The target was a bacterial [ribosomal protein bS18]-alanine N-acetyltransferase: MTRVASPADLDAIMAVEQASFDTSRQWSRTSWAEEISPADHRLTLVAGEDEVAAVATFHGFDVADLDRIMVTPAARGQGLAVGLLSRGIDWARSRGCHTMMLEVRRDNDPAISLYQRFGFETISQRPNYYGGGVDALVMSVDLPATTTEENHV

The starting minibinder was: MSVDWEEFYEELRENLDLDEETAEELYDFLRENFEELKEEFGDQAGLILFYLRLRLKDFVAEFIEQPVLADLIYRFFRDFFIEENQ

Computed backbone of the complex, before any changes:
């Protein structure tokens, strides 16, 4: 079940963070606490059955970005990332964002495949961004400006 | 869309516990990269902030080796920028 994160989710989000990234790449507890606090320009979503197992955070201005998406290893392959991304795109569209952007490791074939299914295309590549010869792909998807719900009901 | 860089530097020095040399390096980095990105992307604030985050992460990780600092500085700049351009 995908839902908007609340402050009560902070411990669970930190557990997903710790299961998903090595220590040198983890966001701090303070950063996550700020990220899940309410603001018009950002959205943090959590998902899972009995406990939070997946997290994504988005920022939206004229262009939206997927800042981080993570699913615990044990919960992968269950459609949690699809649900998070679908809901984040809907939010970005409702804000009037015309594009969503992200970066992803070139060697992360599962993530790239997921993004391509949502219509993301690679628009540039950053050499050796992740170190060890690992490039980043920068991907984007157009979000048509039409918001249908208020105008049609 | 613009940044008052003198005001930003004053806020950076007043609000973060950074020595003068580190603060000047971060200021120069942010100013140069923001202006380059603005020249490329115009008034597309989301794109500018997105690429600035990527560049800042590399800069801080390579030269300061404190990933938490990159996140802190980016959030500080982002909030300053948003308030100045609302």
């Amino acid at each position: 079940m995908t839902r908007v994160a609340s402050p009560a989710d902070l411990d669970a989000i930190m557990a997903v963070e710790q299961a998903s990234f090595d220590t040198s790449r983890q966001w701090s507890r303070t950063s996550w606490a700020e990220e899940i606090s309410p603001a018009d320009h950002r959205l943090t979503l959590v998902a899972g059955e009995d406990e939070v197992a997946a997290v994504a955070t988005f920022h939206g201005f004229d262009v939206a970005d997927l800042d981080r998406i993570m699913v615990t290893p044990a919960a992968r392959g269950q459609g949690l990332a699809v649900g998070l991304l679908s809901r984040g795109i809907d939010w970005a569209r409702s804000r009037g964002c015309h594009t969503m952007m992200l970066e992803v490791r070139r060697d992360n074939d599962p993530a790239i495949s997921l993004y391509q299914r949502f219509g993301f295309e690679t628009i540039s590549q950053r050499p050796n961004y992740y170190g060890g010869g690992v490039d980043a792909l920068v991907m984007s998807v157009d979000l048509p400006a039409t918001t249908t719900e208020e105008n049609h009901v | 869309m613009s940044v008052d860089w003198e005001e930003f530097y004053e806020e950076l020095r007043e609000n973060l516990d950074l020595d003068e040399e580190t603060a000047e390096e971060l200021y120069d980095f942010l100013r140069e990269n923001f202006e380059e990105l603005k020249e490329e992307f115009g008034d597309q604030a989301g794109l500018i902030l997105f690429y600035l985050r990527l560049r800042l992460k590399d800069f801080v990780a390579e030269f300061i080796e404190q990933p938490v600092l990159a996140d802190l500085i980016y959030r500080f700049f982002r909030d300053f920028f948003i308030e100045e351009n609302q």

All structures and effects on binding were predicted by computer, and none was measured.

Under Phe50Trp/Tyr51Asp, the first candidate, the interface was predicted to become weaker. In the binder's third helix, Phe50 had rested against target Asp65, Met101, Leu102 and Val138, and Tyr51 against target Met101. The mutant could not be placed reliably. Extra bulk or a new charge may have suited this largely hydrophobic patch poorly, and the starting design remained the running best.

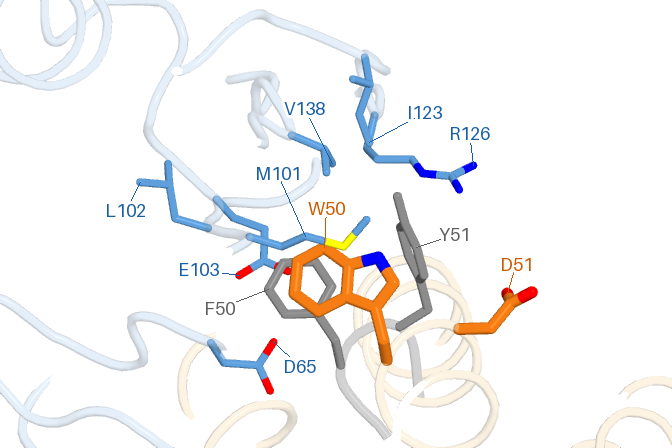
Phe50Trp/Tyr51Asp near target Met101, Leu102 and Val138, with old side chains gray, new ones orange and target residues blue. Throughout, dashed lines are the polar contacts of just the one model drawn; the text follows the consensus of the predictions, so the two can differ.

The Pro67Ser/Arg75Lys form gripped the target about as tightly in the model. Binder Arg75 had hydrogen-bonded to target Ser31, whereas lysine formed a salt bridge with target Glu35. Binder position 67 only grazed the surface either way. It looked like an even exchange, and neither mutation was kept.

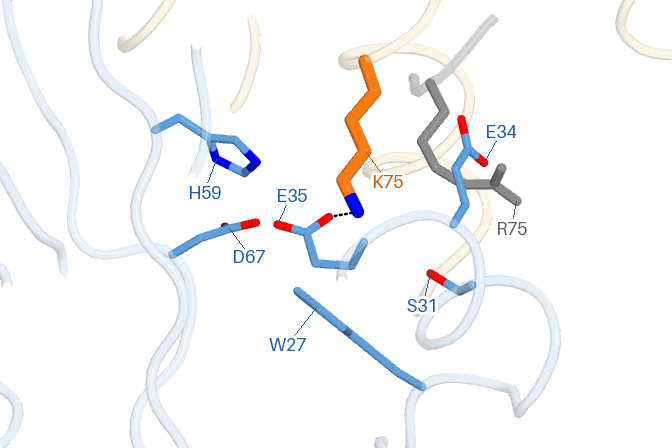
Arg75Lys beside target Ser31, Glu34 and Glu35.

For Gln44Asp/Tyr51Gly, the model reported severely impaired binding. Binder Gln44 had only brushed target Asp62 and His98, while glycine removed the ring that lay on target Met101 and may also have destabilized the helix. No dependable pose emerged, and the pair was dropped.

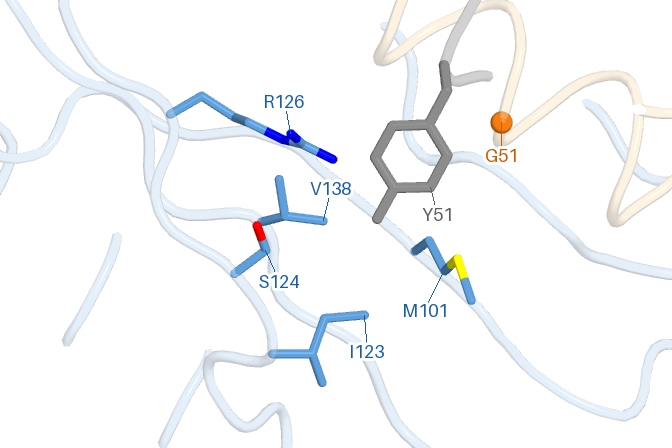
Tyr51Gly near target Met101, Ile123 and Val138.

Arg53Lys rendered the binder far more potent in predicted binding and became the running best. Lysine made the same salt bridges as arginine, to target Asp65, Asp67 and Glu103, while binder Asp71 gained contact with target Trp27. The compact ammonium group may have fitted this acidic cluster better than arginine's broad guanidinium, although the contacts alone did not explain so large a gain.

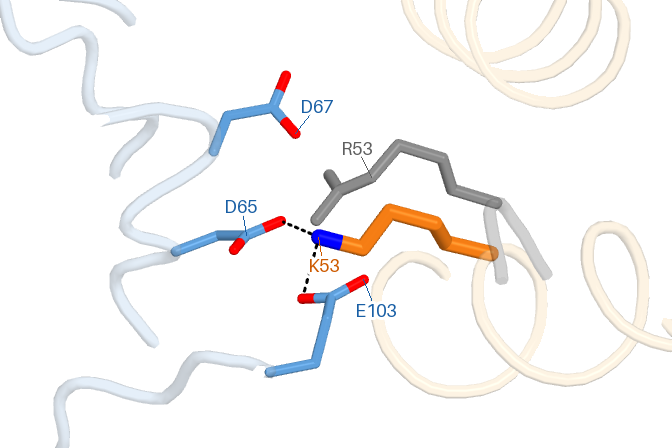
Arg53Lys among target Asp65, Asp67 and Glu103.

The computed grip of Leu54Glu/Asp58Leu/Pro67Tyr loosened sharply. Binder Leu54 had lain against target Glu103, Arg126 and Tyr129, binder Asp58 had paired with that arginine, and binder Pro67 had skimmed target Ser24 and Arg25. Repulsion from target Glu103 and the missing salt bridge were plausible causes, but this rejected candidate gave no trustworthy pose.

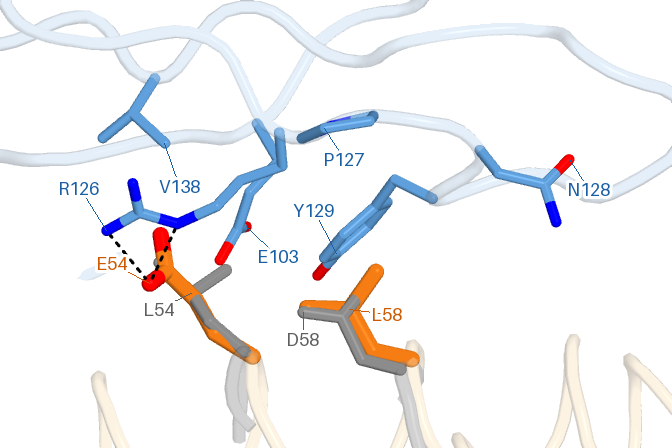
Leu54Glu/Asp58Leu near target Glu103, Arg126 and Tyr129.

Leu49Ile/Lys53Gln was expected to bind far less tightly than the running best and was set aside. Isoleucine lost leucine's contact with target Phe61, and neutral glutamine gave up the salt bridges, scarcely reaching target Asp65. Binder Ala45 also lost its backbone hydrogen bond to target Asp62. New contacts, including a hydrogen bond from binder Tyr74 to target Asp65, evidently did not compensate.

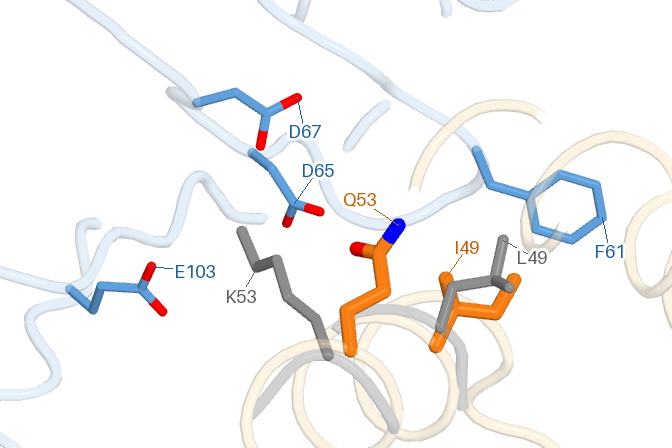
Leu49Ile/Lys53Gln with target Phe61, Asp65, Asp67 and Glu103.

Under Leu49Phe/Phe50His/Lys53Arg, the modelled interface became much weaker, and the running best stood. This candidate enlarged the side chain touching target Phe61, made the ring beside target Met101 more polar, and restored arginine at the acidic cluster. That reversal probably contributed, but without a credible pose the effects could not be untangled.

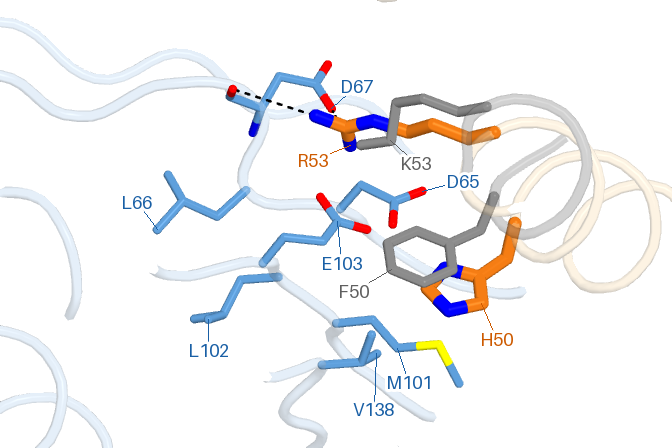
Phe50His/Lys53Arg near target Asp65, Asp67, Met101 and Glu103.

The Lys53Met form was predicted to hold the target far less tightly and was discarded. Methionine made no lasting contact where lysine had bridged the target's acids, and the bond from binder Ala45 to target Asp62 vanished again. Because methionine resembles lysine in size but is neutral, this single mutation pointed to a need for positive charge.

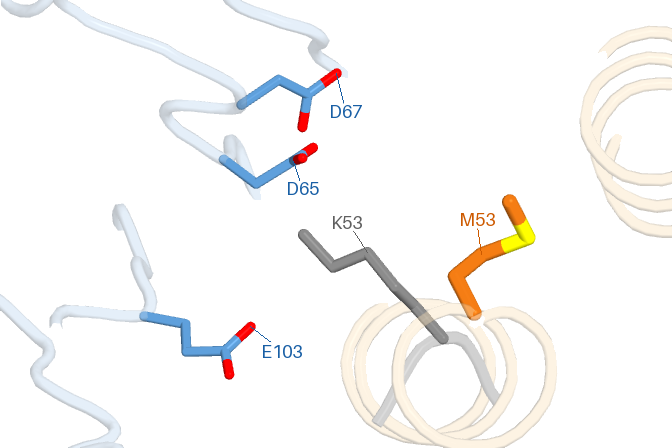
Lys53Met beside target Asp65, Asp67 and Glu103.

Model output for Leu47Glu/Lys53Phe/Leu54Tyr indicated greatly impaired binding. The mutations put a charge where leucine had touched target Val63 and Met101, removed the charge facing the acidic cluster, and added bulk near target Tyr129. Any of these could have hurt. The placement was uncertain, and none was retained.

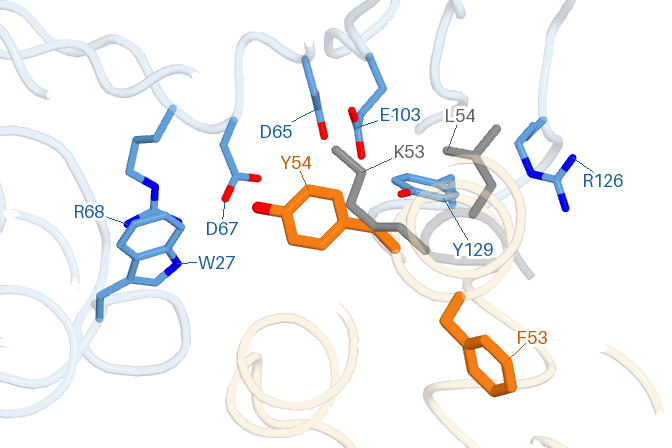
Lys53Phe/Leu54Tyr, overlaid on the earlier design's pose, near target Asp67, Glu103 and Tyr129.

Phe50Met made the binder much less potent in computed binding, so phenylalanine stayed. Methionine kept contact with target Met101 but lost Asp65, Leu102 and Val138. Nearby, binder Ala45, Tyr51 and Leu54 lost their respective contacts with target Asp62, Met101 and Arg126. The broad, rigid ring apparently seated this stretch of helix as a flexible chain could not.

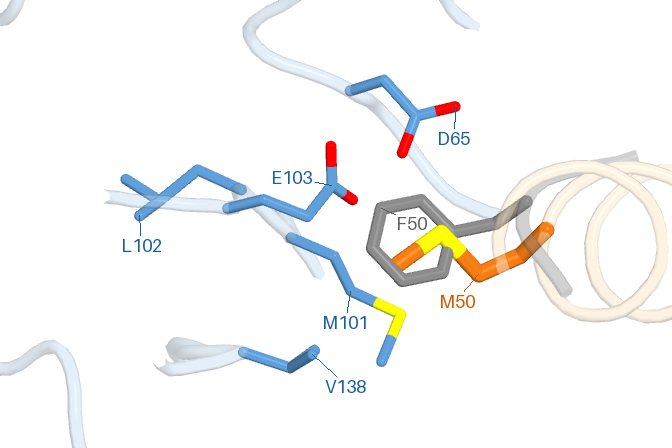
Phe50Met with target Asp65, Met101, Leu102 and Val138.

The predicted grip of Leu47Met/Tyr51Trp neither tightened nor loosened appreciably. Methionine retained target Val63 but lost Met101, while tryptophan retained target Met101 and added Val138. The packing changes may have cancelled out, and the running best was unchanged.

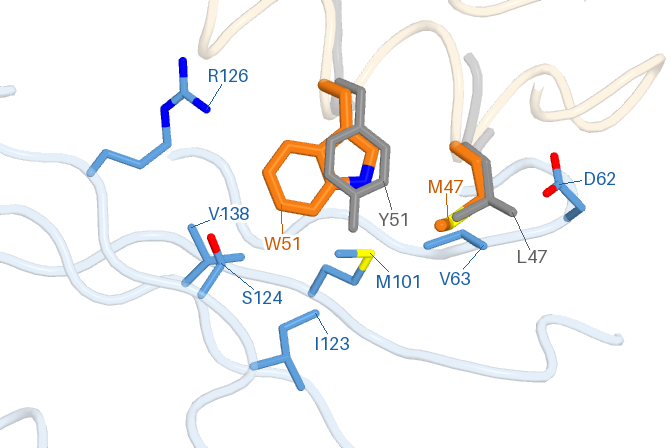
Leu47Met/Tyr51Trp near target Val63, Met101 and Val138.

Leu49Tyr/Leu54Phe/Arg55Pro was expected to bind much more weakly than the running best and went no further. Binder position 49 switched from target Phe61 to His59, and position 54 added target Val138. Proline lost arginine's faint contact with target Arg126, and salt bridges broke between binder Lys53 and target Asp67 and between binder Asp58 and target Arg126. Lacking a backbone amide hydrogen, proline may have distorted the helix.

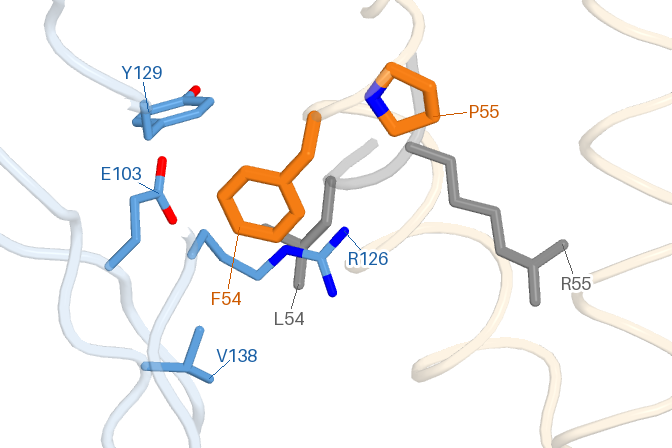
Leu54Phe/Arg55Pro beside target Glu103, Arg126, Tyr129 and Val138.

Under Ile82Arg, the computed interface weakened, and the mutation was not kept. In the binder's fourth helix, arginine preserved isoleucine's packing against target His41 and Phe61 and even hydrogen-bonded to the histidine. However, it came close to target Arg95, and repulsion may have outweighed the new bond.

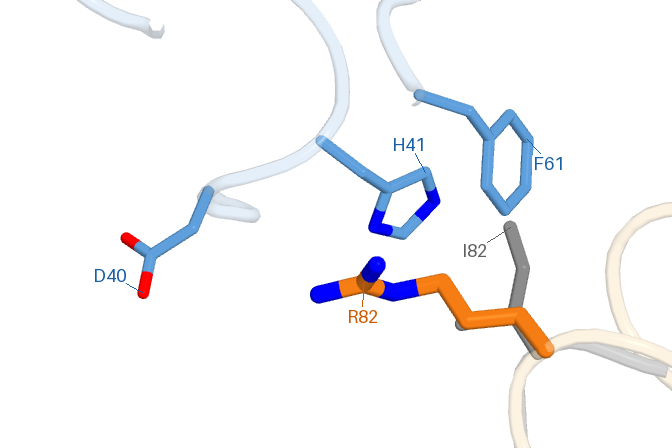
Ile82Arg next to target Asp40, His41 and Phe61.

The Asp58Gln/Glu65Gly/Ile82Val form gripped more tightly in the model and became the running best. Glutamine exchanged the salt bridge to target Arg126 for a hydrogen bond, bonded to the backbone of target Pro127 and leaned on target Tyr129. Unlike aspartate, its amide could donate hydrogen bonds as well as accept them. Binder position 65 stayed off the interface, and valine preserved contact with target His41 and Phe61. Glutamine offered a plausible explanation, but was never tested alone.

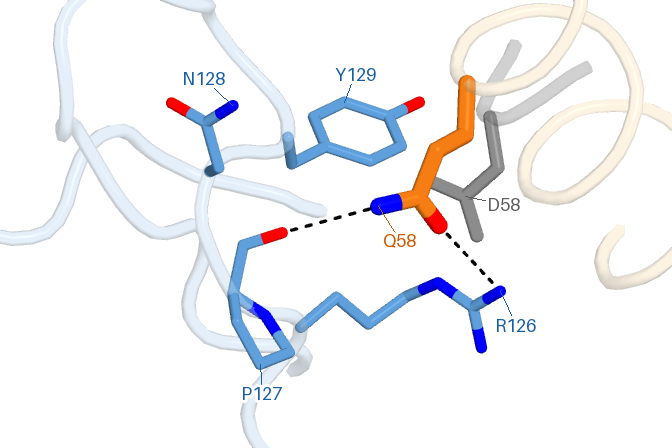
Asp58Gln with target Arg126, Pro127 and Tyr129.

For Phe29Leu/Ala61Glu, the model returned improved binding, and both mutations were carried forward. Where alanine had made no stable contact, the longer, acidic glutamate formed a salt bridge with target Arg25 and lay against target Tyr130 and Gly131. Binder position 29 had no persistent target contact before or after, though an effect through the fold remained possible.

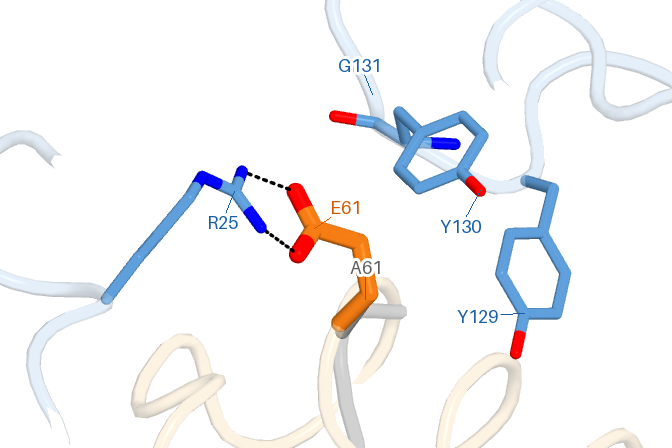
Ala61Glu near target Arg25, Tyr130 and Gly131.

Leu12Phe/Asn15Lys/Tyr74Met rendered the binder more potent in predicted binding and was adopted. Unlike asparagine, lysine reached from the first helix to form a salt bridge with target Glu34. Binder position 12 stayed clear of the target, and methionine gave up tyrosine's light contact with target His59 and Asp65. Binder Val68 gained packing against target Gln26, and binder Arg75 against target Ser31 and Glu34. Meanwhile, binder Arg78 lost contact with target Glu35 and His41 but escaped the like charge of target Arg42. No single mutation could be credited.

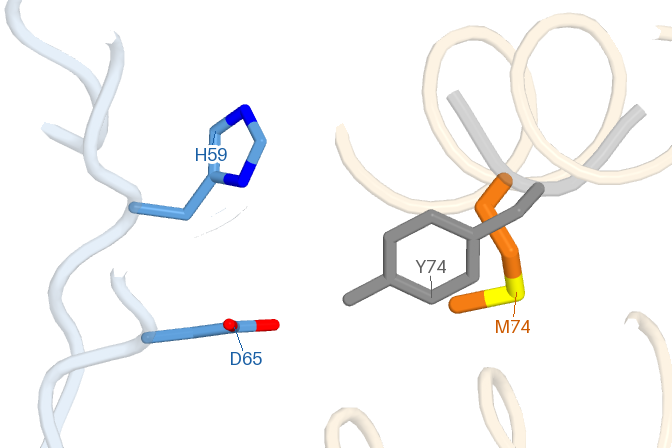
Tyr74Met beside target His59 and Asp65.

That candidate was the overall best, predicted to bind far better than the start: MSVDWEEFYEEFREKLDLDEETAEELYDLLRENFEELKEEFGDQAGLILFYLKLRLKQFVEEFIGQPVLADLIMRFFRDFFVEENQ

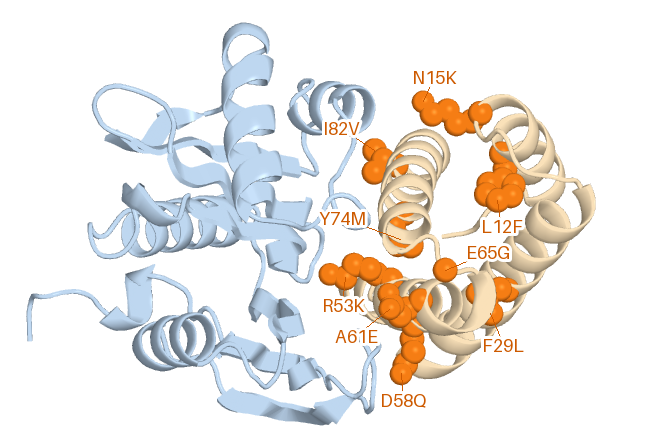
The final complex, with the target pale blue, the binder pale orange and side chains that differ from the start as orange spheres.

The predictions favored an interface built on the binder's third helix. The clearest preferences were lysine at 53, facing target Asp65, Asp67 and Glu103, and phenylalanine at 50, against target Met101, Leu102 and Val138. Around them, the best design kept leucines at 47, 49 and 54, an aromatic ring at 51, and backbone bonds from 45 and 46 to target Asp62. With less certainty, since they arrived in groups, the predictions also favored glutamine at 58, glutamate at 61, lysine at 15 and a small hydrophobic residue at 82. They argued against arginine or a neutral residue at 53, methionine at 50 and arginine at 82, and, more tentatively, against acids at the hydrophobic positions or glycine and proline in the middle of the third helix.